Tuning an antibody Fv against a Methanosarcina Mrr domain protein

How can an antibody cover a surface where greasy side chains lie among lysines and acidic residues? Burying the nonpolar groups is rewarding, but any charge buried with them loses its water and needs a partner. This is the problem at a site on the type IV restriction endonuclease Mrr domain-containing protein from Methanosarcina. All structures here are models, and the effects on binding are estimates that no experiment has tested.

Target sequence: MIVFSSMYFLRVFKRPEISGSRDINVTLTKIDVMEGEDFENFLKAVFENLGYSVKGTKRTGDQGADLILSKDMIKIAVQVKRYSSKVSNKAVQEVVASKALYKCTEGLVVTNNYFTNSAIELAKANSIGLIDRDELTKIIKEAYT

Starting Fv: VH: EVQLQQSGAELVRPGALVKLSCKASGFNLTGYRMHWVKQRPEQGLELIGWIFPIFNLIIYDPKFQDKASITADTSSNTAYLQLSSLTSEDTAVYYCARDSLGSLGYWGQGTTLTVSS VL: DIKMTQSPSSMSASLGESVTITCKASRDINGYLSWYQQKPWKSPKTLIYYASKLADGVPSRFSGSGSGQDYSLTISSLESDDTATYYCLQAATSRRTFGSGTKLELK

Folding the sequences together gives this model.
């Protein structure tokens, strides 16, 4: 059952038909109930549509960004957080570490939610990009229009 | 063809604020890192910082973090550099440049800023 | 922060000679280095990207080499049009760092 449900989600999101703002709103509602792995796979497709080569990282231990984006010598470590509450500064700490580990030039934290003030402060201090729900909507629109 | 057209020369007094522009044509700046570079007379090139509009990411060299504000207006396809509390040390040519293949492949013509009492 | 040490600061050479300008990074930059030519009153122009790749429209007498921390720009068979200042730029980190420049003059 779990495997079947995950495969169904992957098929639906790997080849989405998105047209207009109504489809984007439905997509955000679906994101809110996704498991984290499904959200990562959705974001992979979004970034590929923006022209990035995207690799998932193996999650052996605590070393990983969830995704590594590559385009034109830009290499970006991405932490992906599908949360029902605000994302804390721990996510920023993780991407700072994985940026160094994977020798990335940039780091991002992406969420369907919002960030705490401490996360915003730490990201600014470490030059980490924060993509909250509002910025995620803009990125999805850019990828599919 | 890719072009970056910068605003004209500025002559300003110390303590003033100035906003320089860099209009892009032939590409959508939303998807690119847009850099600002300073060159004082008889000096080398210094990175001020860059903006990556699609990812809402702005990076400053620490020397400019309290001096410069980098923004972009995606609707007008224009990047901006704002410099505050101007002193004679800010007299320079300012360039905008776009990433290409890991380098600064496209440059604007430069804007001369003169800060004079 | 990555410091770039560029040398020499200036040099003179004759037409037809071959010259080499070097940049040393304070740590490994994995080939993320580019070279620029700047003539008086002009914007910089890209010569070399990713350490050794020639930019479009750049004469083949320009070549780049190096790896790790050590990089070079070689200009073979100097022409009068090569009088300029040359800069390297590292792009291995978010905060990019220019070399201090090398002024090349013809004798």
């Amino acid at each position: 059952m779990i495997v079947f449900s995950s495969m169904y989600f992957l098929r639906v999101f790997k080849r989405p038909e998105i047209s207009g703002s109504r489809d984007i709103n439905v997509t955000l509602t679906k994101i809110d109930v996704m498991e984290g792995e499904d959200f990562e796979n959705f974001l992979k497709a979004v970034f590929e549509n923006l022209g990035y080569s995207v690799k998932g990282t193996k999650r052996t231990g605590d070393q990983g960004a969830d995704l590594i984006l590559s385009k034109d010598m830009i290499k970006i470590a991405v932490q992906v957080k599908r949360y029902s509450s605000k994302v804390s500064n721990k996510a920023v700490q993780e991407v700072v570490a994985s940026k160094a580990l994977y020798k990335c030039t940039e780091g991002l934290v992406v969420t369907n939610n919002y960030f705490t003030n401490s996360a915003i402060e730490l990201a600014k201090a470490n030059s980490i990009g924060l993509i909250d729900r509002d910025e995620l909507t803009k990125i999805i629109k850019e990828a599919y229009t | 063809e890719v072009q970056l057209q910068q605003s004209g020369a500025e002559l300003v007094r110390p303590g003033a604020l100035v906003k320089l522009s860099c209009k892009a044509s032939g590409f959508n700046l939303t998807g690119y890192r847009m850099h600002w570079v300073k060159q004082r007379p008889e000096q080398g090139l210094e990175l001020i910082g860059w903006i990556f509009p699609i990812f809402n990411l702005i990076i400053y060299d620490p020397k400019f973090q309290d001096k410069a504000s980098i923004t972009a207006d995606t609707s007008s396809n224009t990047a901006y550099l704002q410099l505050s509390s101007l002193t004679s040390e800010d007299t320079a040519v300012y360039y905008c440049a776009r990433d290409s293949l890991g380098s600064l492949g496209y440059w604007g013509q430069g804007t001369t800023l003169t800060v004079s009492s | 922060d990555i410091k770039m040490t560029q040398s020499p600061s200036s040099m003179s050479a004759s037409l037809g000679e071959s010259v080499t300008i070097t940049c040393k990074a304070s740590r490994d930059i994995n080939g993320y280095l580019s070279w620029y030519q700047q003539k008086p009153w002009k914007s910089p122009k890209t010569l070399i990207y990713y350490a050794s790749k020639l930019a479009d429209g750049v004469p083949s007498r320009f070549s780049g080499s190096g790896s790790g921390q050590d990089y070079s720009l070689t200009i073979s068979s100097l022409e009068s049009d090569d009088t300029a200042t040359y800069y390297c730029l590292q792009a291995a980190t978010s905060r990019r760092t220019f070399g201090s420049g090398t002024k090349l003059e013809l004798k």

Antibody residues are marked VH or VL and numbered sequentially along each chain; unmarked residues belong to the target. Each mutant is built from and compared with the parent, meaning the best design so far.

Mutant 1 combines VH F55Y, VH N56K and VL S94E. In CDR-H2, VH F55 rests against target F47, Y52, I76, L108 and I139, and VH N56 against E135. VL S94 hydrogen-bonds to K99, E106 and the T105 backbone. The predicted effect is strongly negative, and no reliable binding pose emerges. A hydroxyl in a greasy pocket or a new carboxylate beside E106 could be responsible.

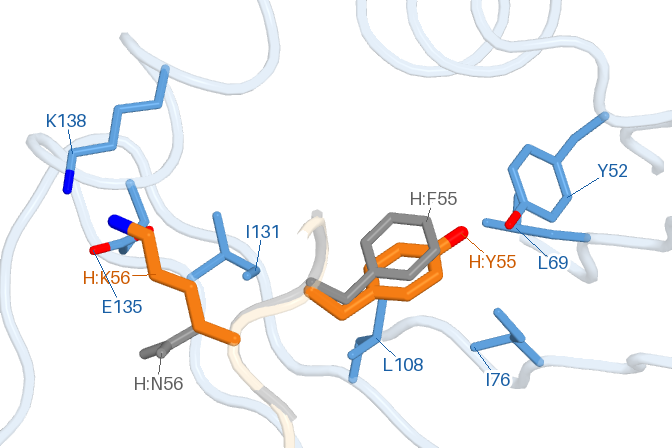
VH F55Y and N56K are laid onto the parent's pose near target Y52, L108 and E135, with old side chains gray, new ones orange and target residues blue. Only one of the repeated predictions is pictured each time, with dashes for its possible hydrogen bonds; some don't hold up in repeat predictions, and the text doesn't count them.

Mutant 2 makes one change, VH L57R, at a leucine that only grazes target E106, S127, I128 and G129. It is predicted to bind far more weakly, with no dependable pose. Although E106 offers an opposite charge nearby, the spot may be too confined for a long side chain that needs water.

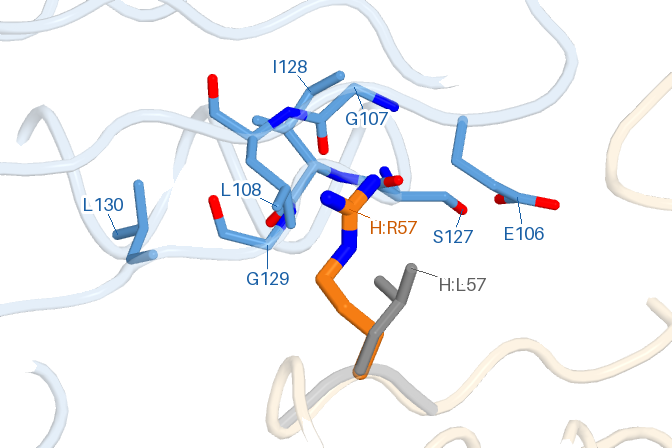
VH L57R is overlaid on the parent's pose beside target E106, S127, I128 and G129.

Mutant 3 joins VH F55Y to VL Y32R and VL Y50P. VH F55 occupies the hydrophobic pocket, while both VL tyrosines lie against target M73. The combination is computed to be highly unfavorable, and its placement is uncertain. Removing both rings probably uncovers the methionine. VH F55Y has now featured in two setbacks, though never alone.

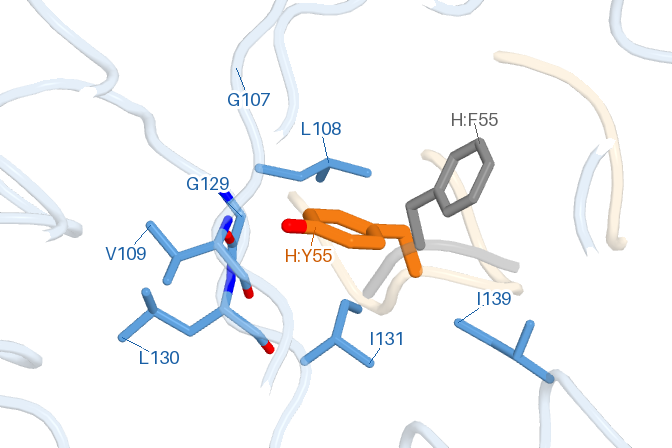
VH F55Y is superimposed on the parent's pose near target L108, I131 and I139.

Mutant 4 pairs VH D99G with VL Y32F. VH D99, in CDR-H3, brushes target I74, and VL Y32 contacts M73. This mutant underperforms badly in silico and finds no convincing pose. The old contacts offer little explanation, though glycine might loosen CDR-H3.

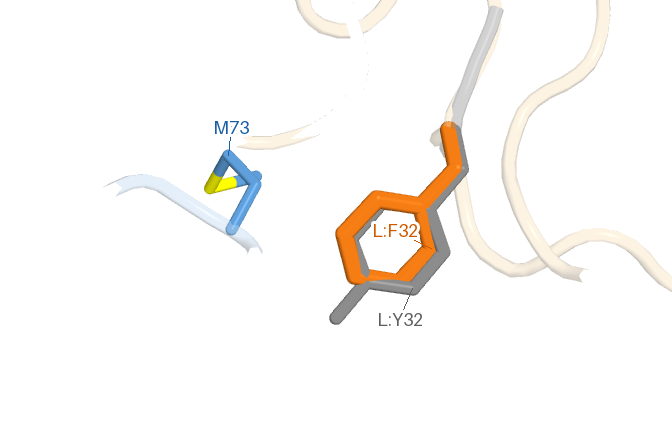
VL Y32F is placed on the parent's pose next to target M73.

Mutant 5 carries VH R33F, VH F52W and VH L57Y. VH R33 forms a salt bridge with target E106 and, like VH F52, leans on I74; VH L57 is in faint contact around G129. Binding is predicted to be much weaker, and the model cannot settle on a pose. Three new aromatic side chains close together may crowd the interface, but none can be blamed individually.

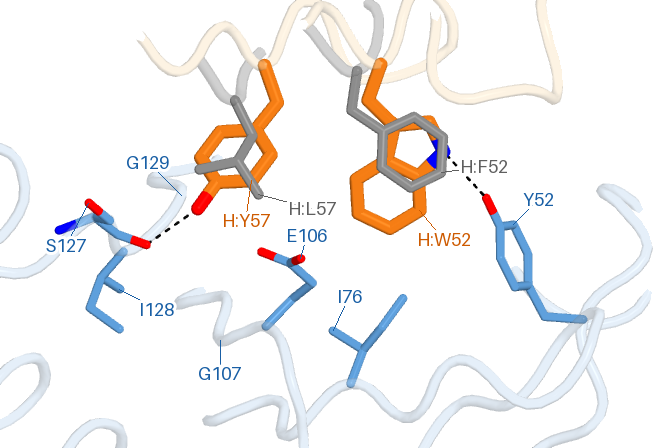
VH L57Y and F52W appear with target Y52, I76, E106 and G129.

Mutant 6 introduces VH F52H, VH N56S and VL T93E. VH F52 touches target I74, VH N56 touches E135, and VL T93 has no lasting contact. The predicted effect is positive, so this becomes the parent. VH S56 now hydrogen-bonds to E135, while VH H52 skims target Y52 and VL E93 skims T105. Elsewhere, VH L57 settles against G129, VH R33 lies closer along E106, and VH D99 nears the like-charged D72. VH F55 loses I76, and VL S94 loses its bond to E106. The serine's hydrogen bond is a plausible benefit, but the three changes share the credit.

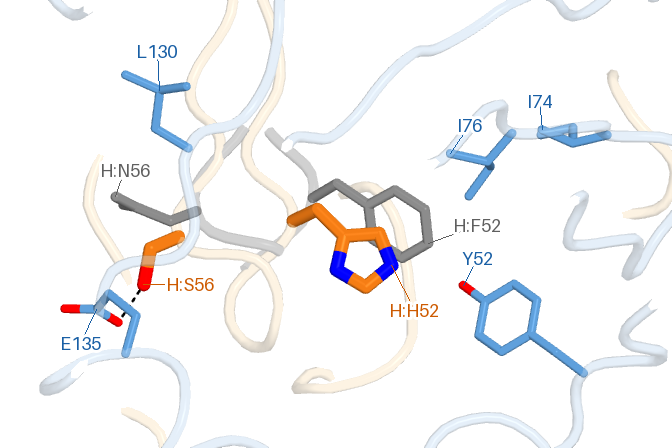
VH N56S and F52H are shown with target Y52, I74 and E135.

Mutant 7 brings together VH F55S, VH I59F and VL R96N. VH F55 sits among target F47, Y52, L108, I131 and I139, VH I59 meets S127, and VL R96 forms a salt bridge with E106. The set is computed to be very unfavorable, yielding no trustworthy pose. Serine would leave the pocket largely empty and asparagine would give up an ion pair, either of which could be costly.

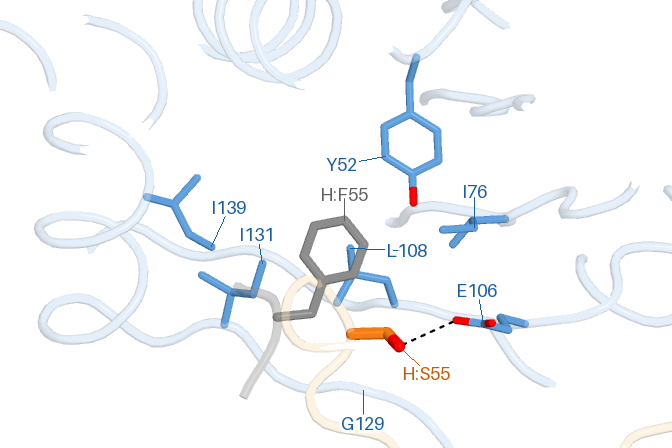
VH F55S is drawn among target Y52, L108, I131 and I139.

Mutant 8 consists of VH I54T and VL A91D. VH I54 lies against target I139 and E142, both helical residues, and VL A91 just reaches T105. The pair underperforms by a wide margin in silico, without a well-defined pose. Threonine offers the helix less nonpolar surface, and aspartate may be hard to accommodate at the interface.

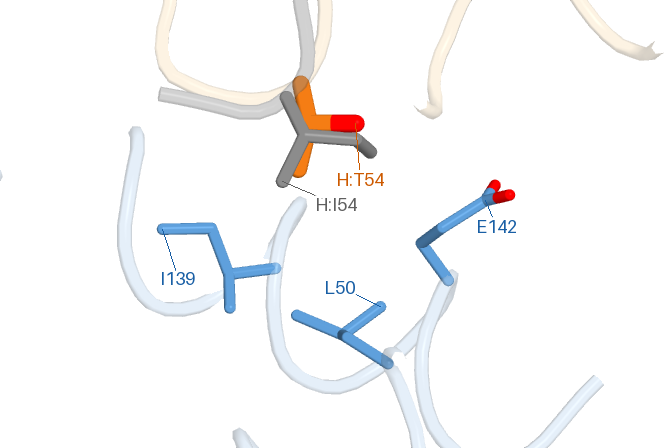
VH I54T is laid over the parent's pose by target I139 and E142.

Mutant 9 has VH W50R and VL A91K. The tryptophan covers target E106, and the alanine lightly touches T105. The predicted effect is heavily negative, and the pose is unresolved. E106 already has VH R33 and VL R96 as partners, so further positive charges may repel them, while the broad indole surface is lost.

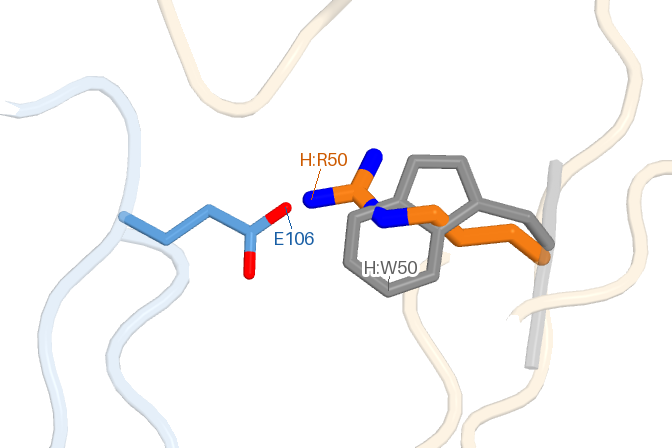
VH W50R is set onto the parent's pose beside target E106.

Mutant 10 changes only VH L57, which rests on target G129, to give VH L57F. It is predicted to bind more tightly and takes over as the parent. The phenyl ring spreads across L108, S127, I128 and G129. Glycine has no side chain, so G129 likely leaves a shallow surface that a flat, nonpolar ring covers better than leucine or arginine can.

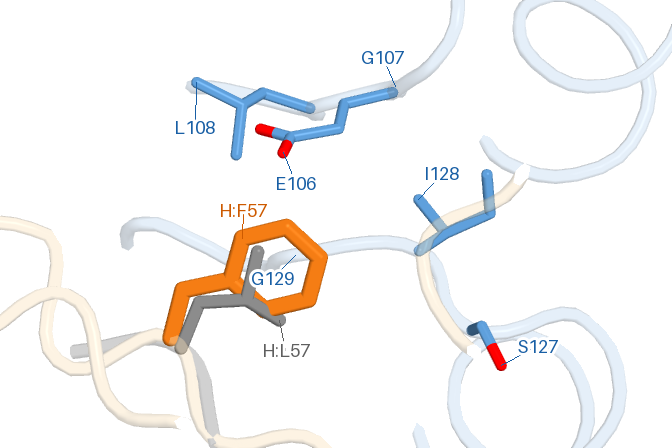
VH L57F is shown against target L108, S127, I128 and G129.

Mutant 11 tests VH R33L alone. The CDR-H1 arginine lies along target I74 and E106 and forms a salt bridge with the latter. The change is computed to be sharply unfavorable, leaving no credible pose. Leucine gives up the charge and may also be too short, or the wrong shape, to replace the arginine's packing.

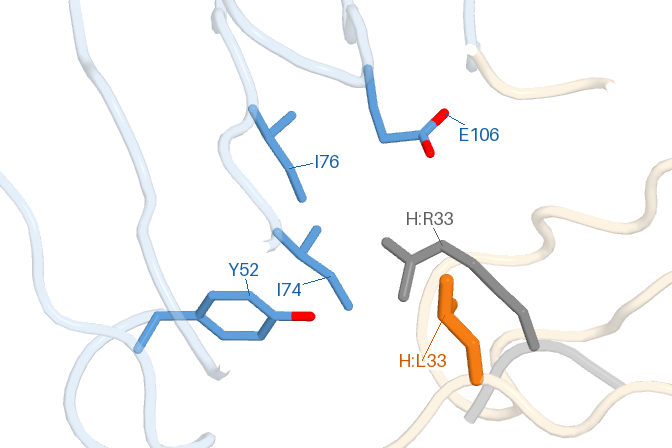
VH R33L appears near target Y52, I74, I76 and E106.

Mutant 12 couples VH F57R with VL N30D. VH F57 covers the patch around target G129, and VL N30 makes glancing contact with K103. Predicted binding is far weaker, and no pose stands out. Arginine at VH 57 was already harmful alone in mutant 2, so it is the likelier cause, whatever the aspartate might gain from K103.

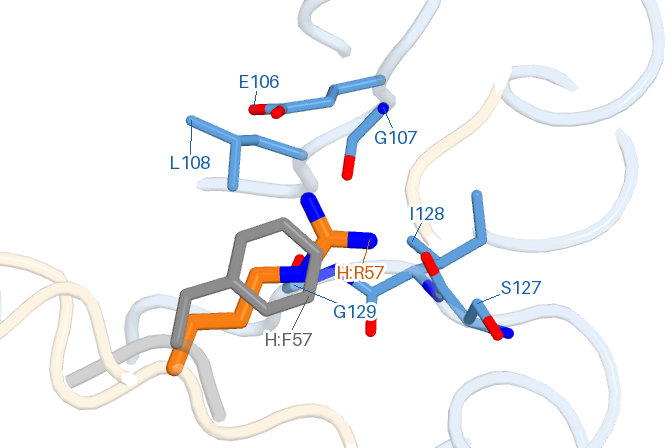
VH F57R is overlaid on the parent's pose near target E106, L108 and G129.

Mutant 13 contains VH S56N, VH F57Y and VH D99T. In this parent, VH S56 hydrogen-bonds to target E135 and K138, VH F57 spans L108 and S127 to G129, and VH D99 sits near D72. In silico it greatly underperforms, with its position on the target in doubt. Asparagine may disturb the serine's bonds, or the tyrosine hydroxyl may lack a partner, but the three effects are entangled.

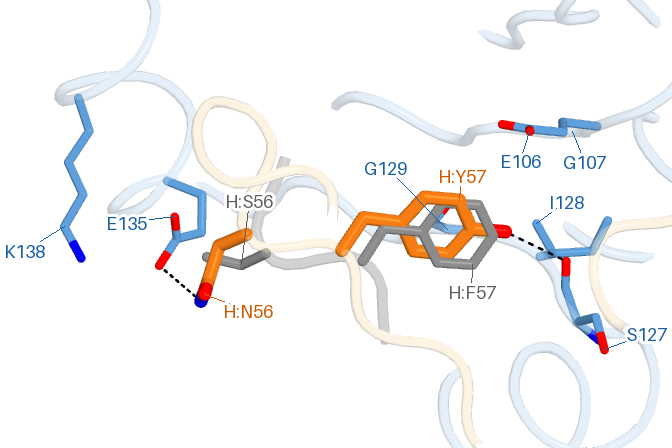
VH F57Y and S56N are drawn with target S127, G129, E135 and K138.

Mutant 14 isolates VH D99T, replacing the aspartate that lies close to the negative charge of target D72. The predicted effect is large and negative. The threonine makes no persistent target contact, VH L101 loses both its backbone hydrogen bond to D72 and its contact with M73, and VH R33 no longer packs against E106. Despite the apparent repulsion, VH D99 probably helps shape CDR-H3. That would fit mutants 4 and 13 as well.

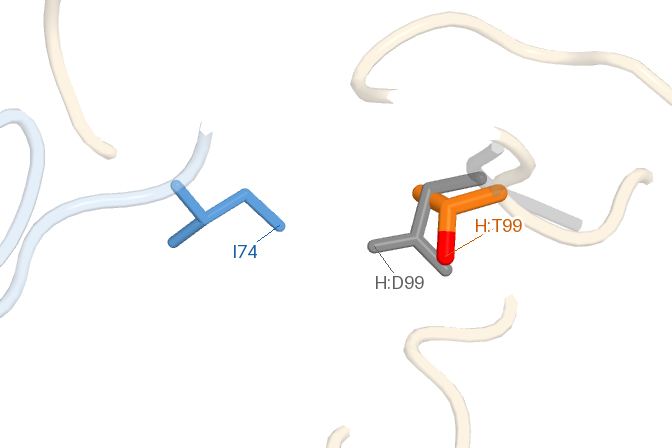
VH D99T is shown near target I74.

Mutant 15 makes the changes VH W50Y and VH I59H, at residues that rest on target E106 and S127, respectively. Together they are computed to be markedly unfavorable, and no firm pose results. A smaller ring at one position and a polar one at the other may both fit less snugly.

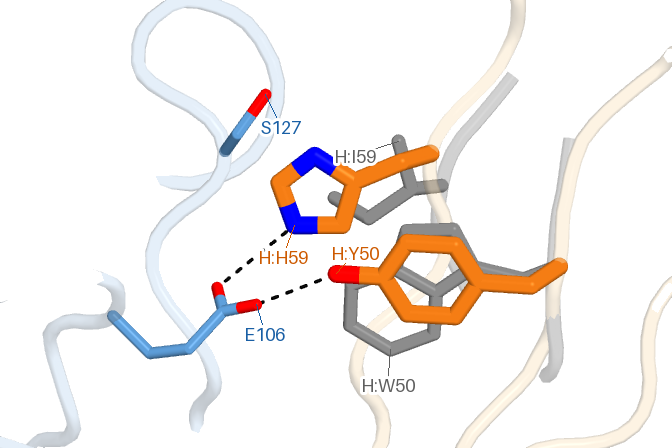
VH I59H and W50Y appear with target E106 and S127.

Mutant 16 combines VH R33F with VL A91I. VH R33 contacts target I74 and pairs with E106, while VL A91 only brushes T105. The mutant outperforms the parent in silico, and both changes are kept. VH F33 lies against I74 and E106, and VL I91 also reaches I74. New hydrogen bonds link the VH G31 backbone to K71, VL Y32 to the K103 backbone, and VL S94 to E106, while the VH L101 backbone bond to D72 disappears. Better burial of I74 may offset the lost salt bridge, especially as VL R96 still pairs with E106. Neither change is tested alone, and VH R33F belonged to the unfavorable mutant 5, so its value may depend on its neighbors.

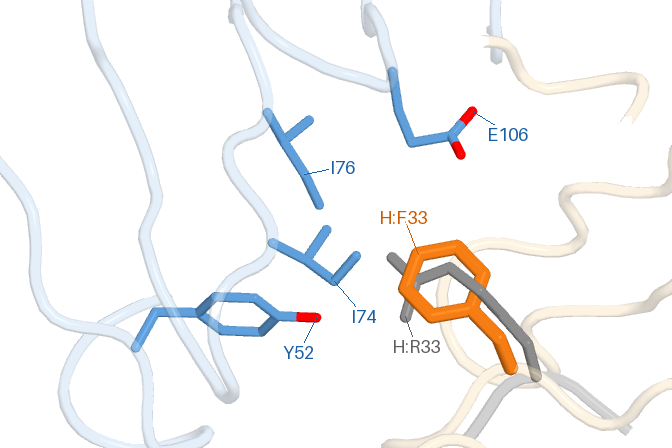
VH R33F is shown with target Y52, I74, I76 and E106.

Mutant 16 is the best design overall. It carries VH R33F, F52H, N56S and L57F with VL A91I and T93E, and is predicted to bind far more tightly than the starting Fv, through a confidently modeled interface.

Final Fv: VH: EVQLQQSGAELVRPGALVKLSCKASGFNLTGYFMHWVKQRPEQGLELIGWIHPIFSFIIYDPKFQDKASITADTSSNTAYLQLSSLTSEDTAVYYCARDSLGSLGYWGQGTTLTVSS VL: DIKMTQSPSSMSASLGESVTITCKASRDINGYLSWYQQKPWKSPKTLIYYASKLADGVPSRFSGSGSGQDYSLTISSLESDDTATYYCLQIAESRRTFGSGTKLELK

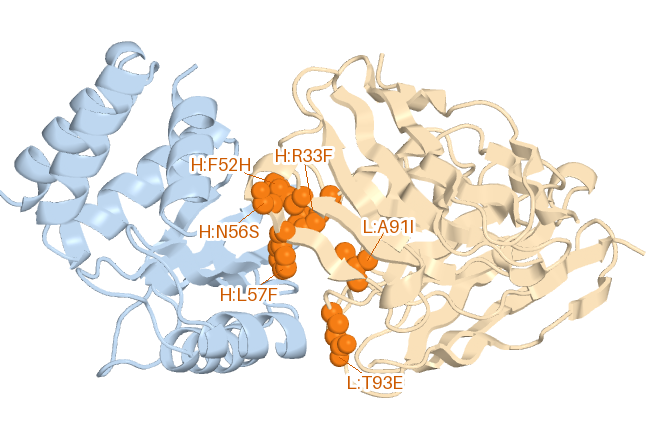
The whole final complex shows the target in pale blue, the Fv in pale orange and the side chains that differ from the start as orange spheres.

For this target, the predictions favor an interface built around nonpolar CDR-H2 side chains. Phenylalanine at VH 55 fills the pocket of target F47, Y52, L108, I131 and I139, phenylalanine at VH 57 covers the surface around G129, and isoleucines at VH 54 and 59 flank them. Target I74 is well served by VH F33 together with VL I91, and M73 by VH L101 and VL Y50.

Polar groups are favored where they have specific partners: VH H52 with target Y52, VH S56 with E135, and VL S94 and R96 with E106, which VH W50 also covers. VH D99 is worth keeping, apparently for the shape of its loop.

The clearest things to avoid, each predicted to be harmful alone, are arginine at VH 57, leucine at VH 33 and threonine at VH 99. Hydroxyl-bearing side chains at VH 55, tyrosine at VH 57, charges at VL 91 and replacements for VH W50 also fare poorly in the models, although they were seen only alongside other changes.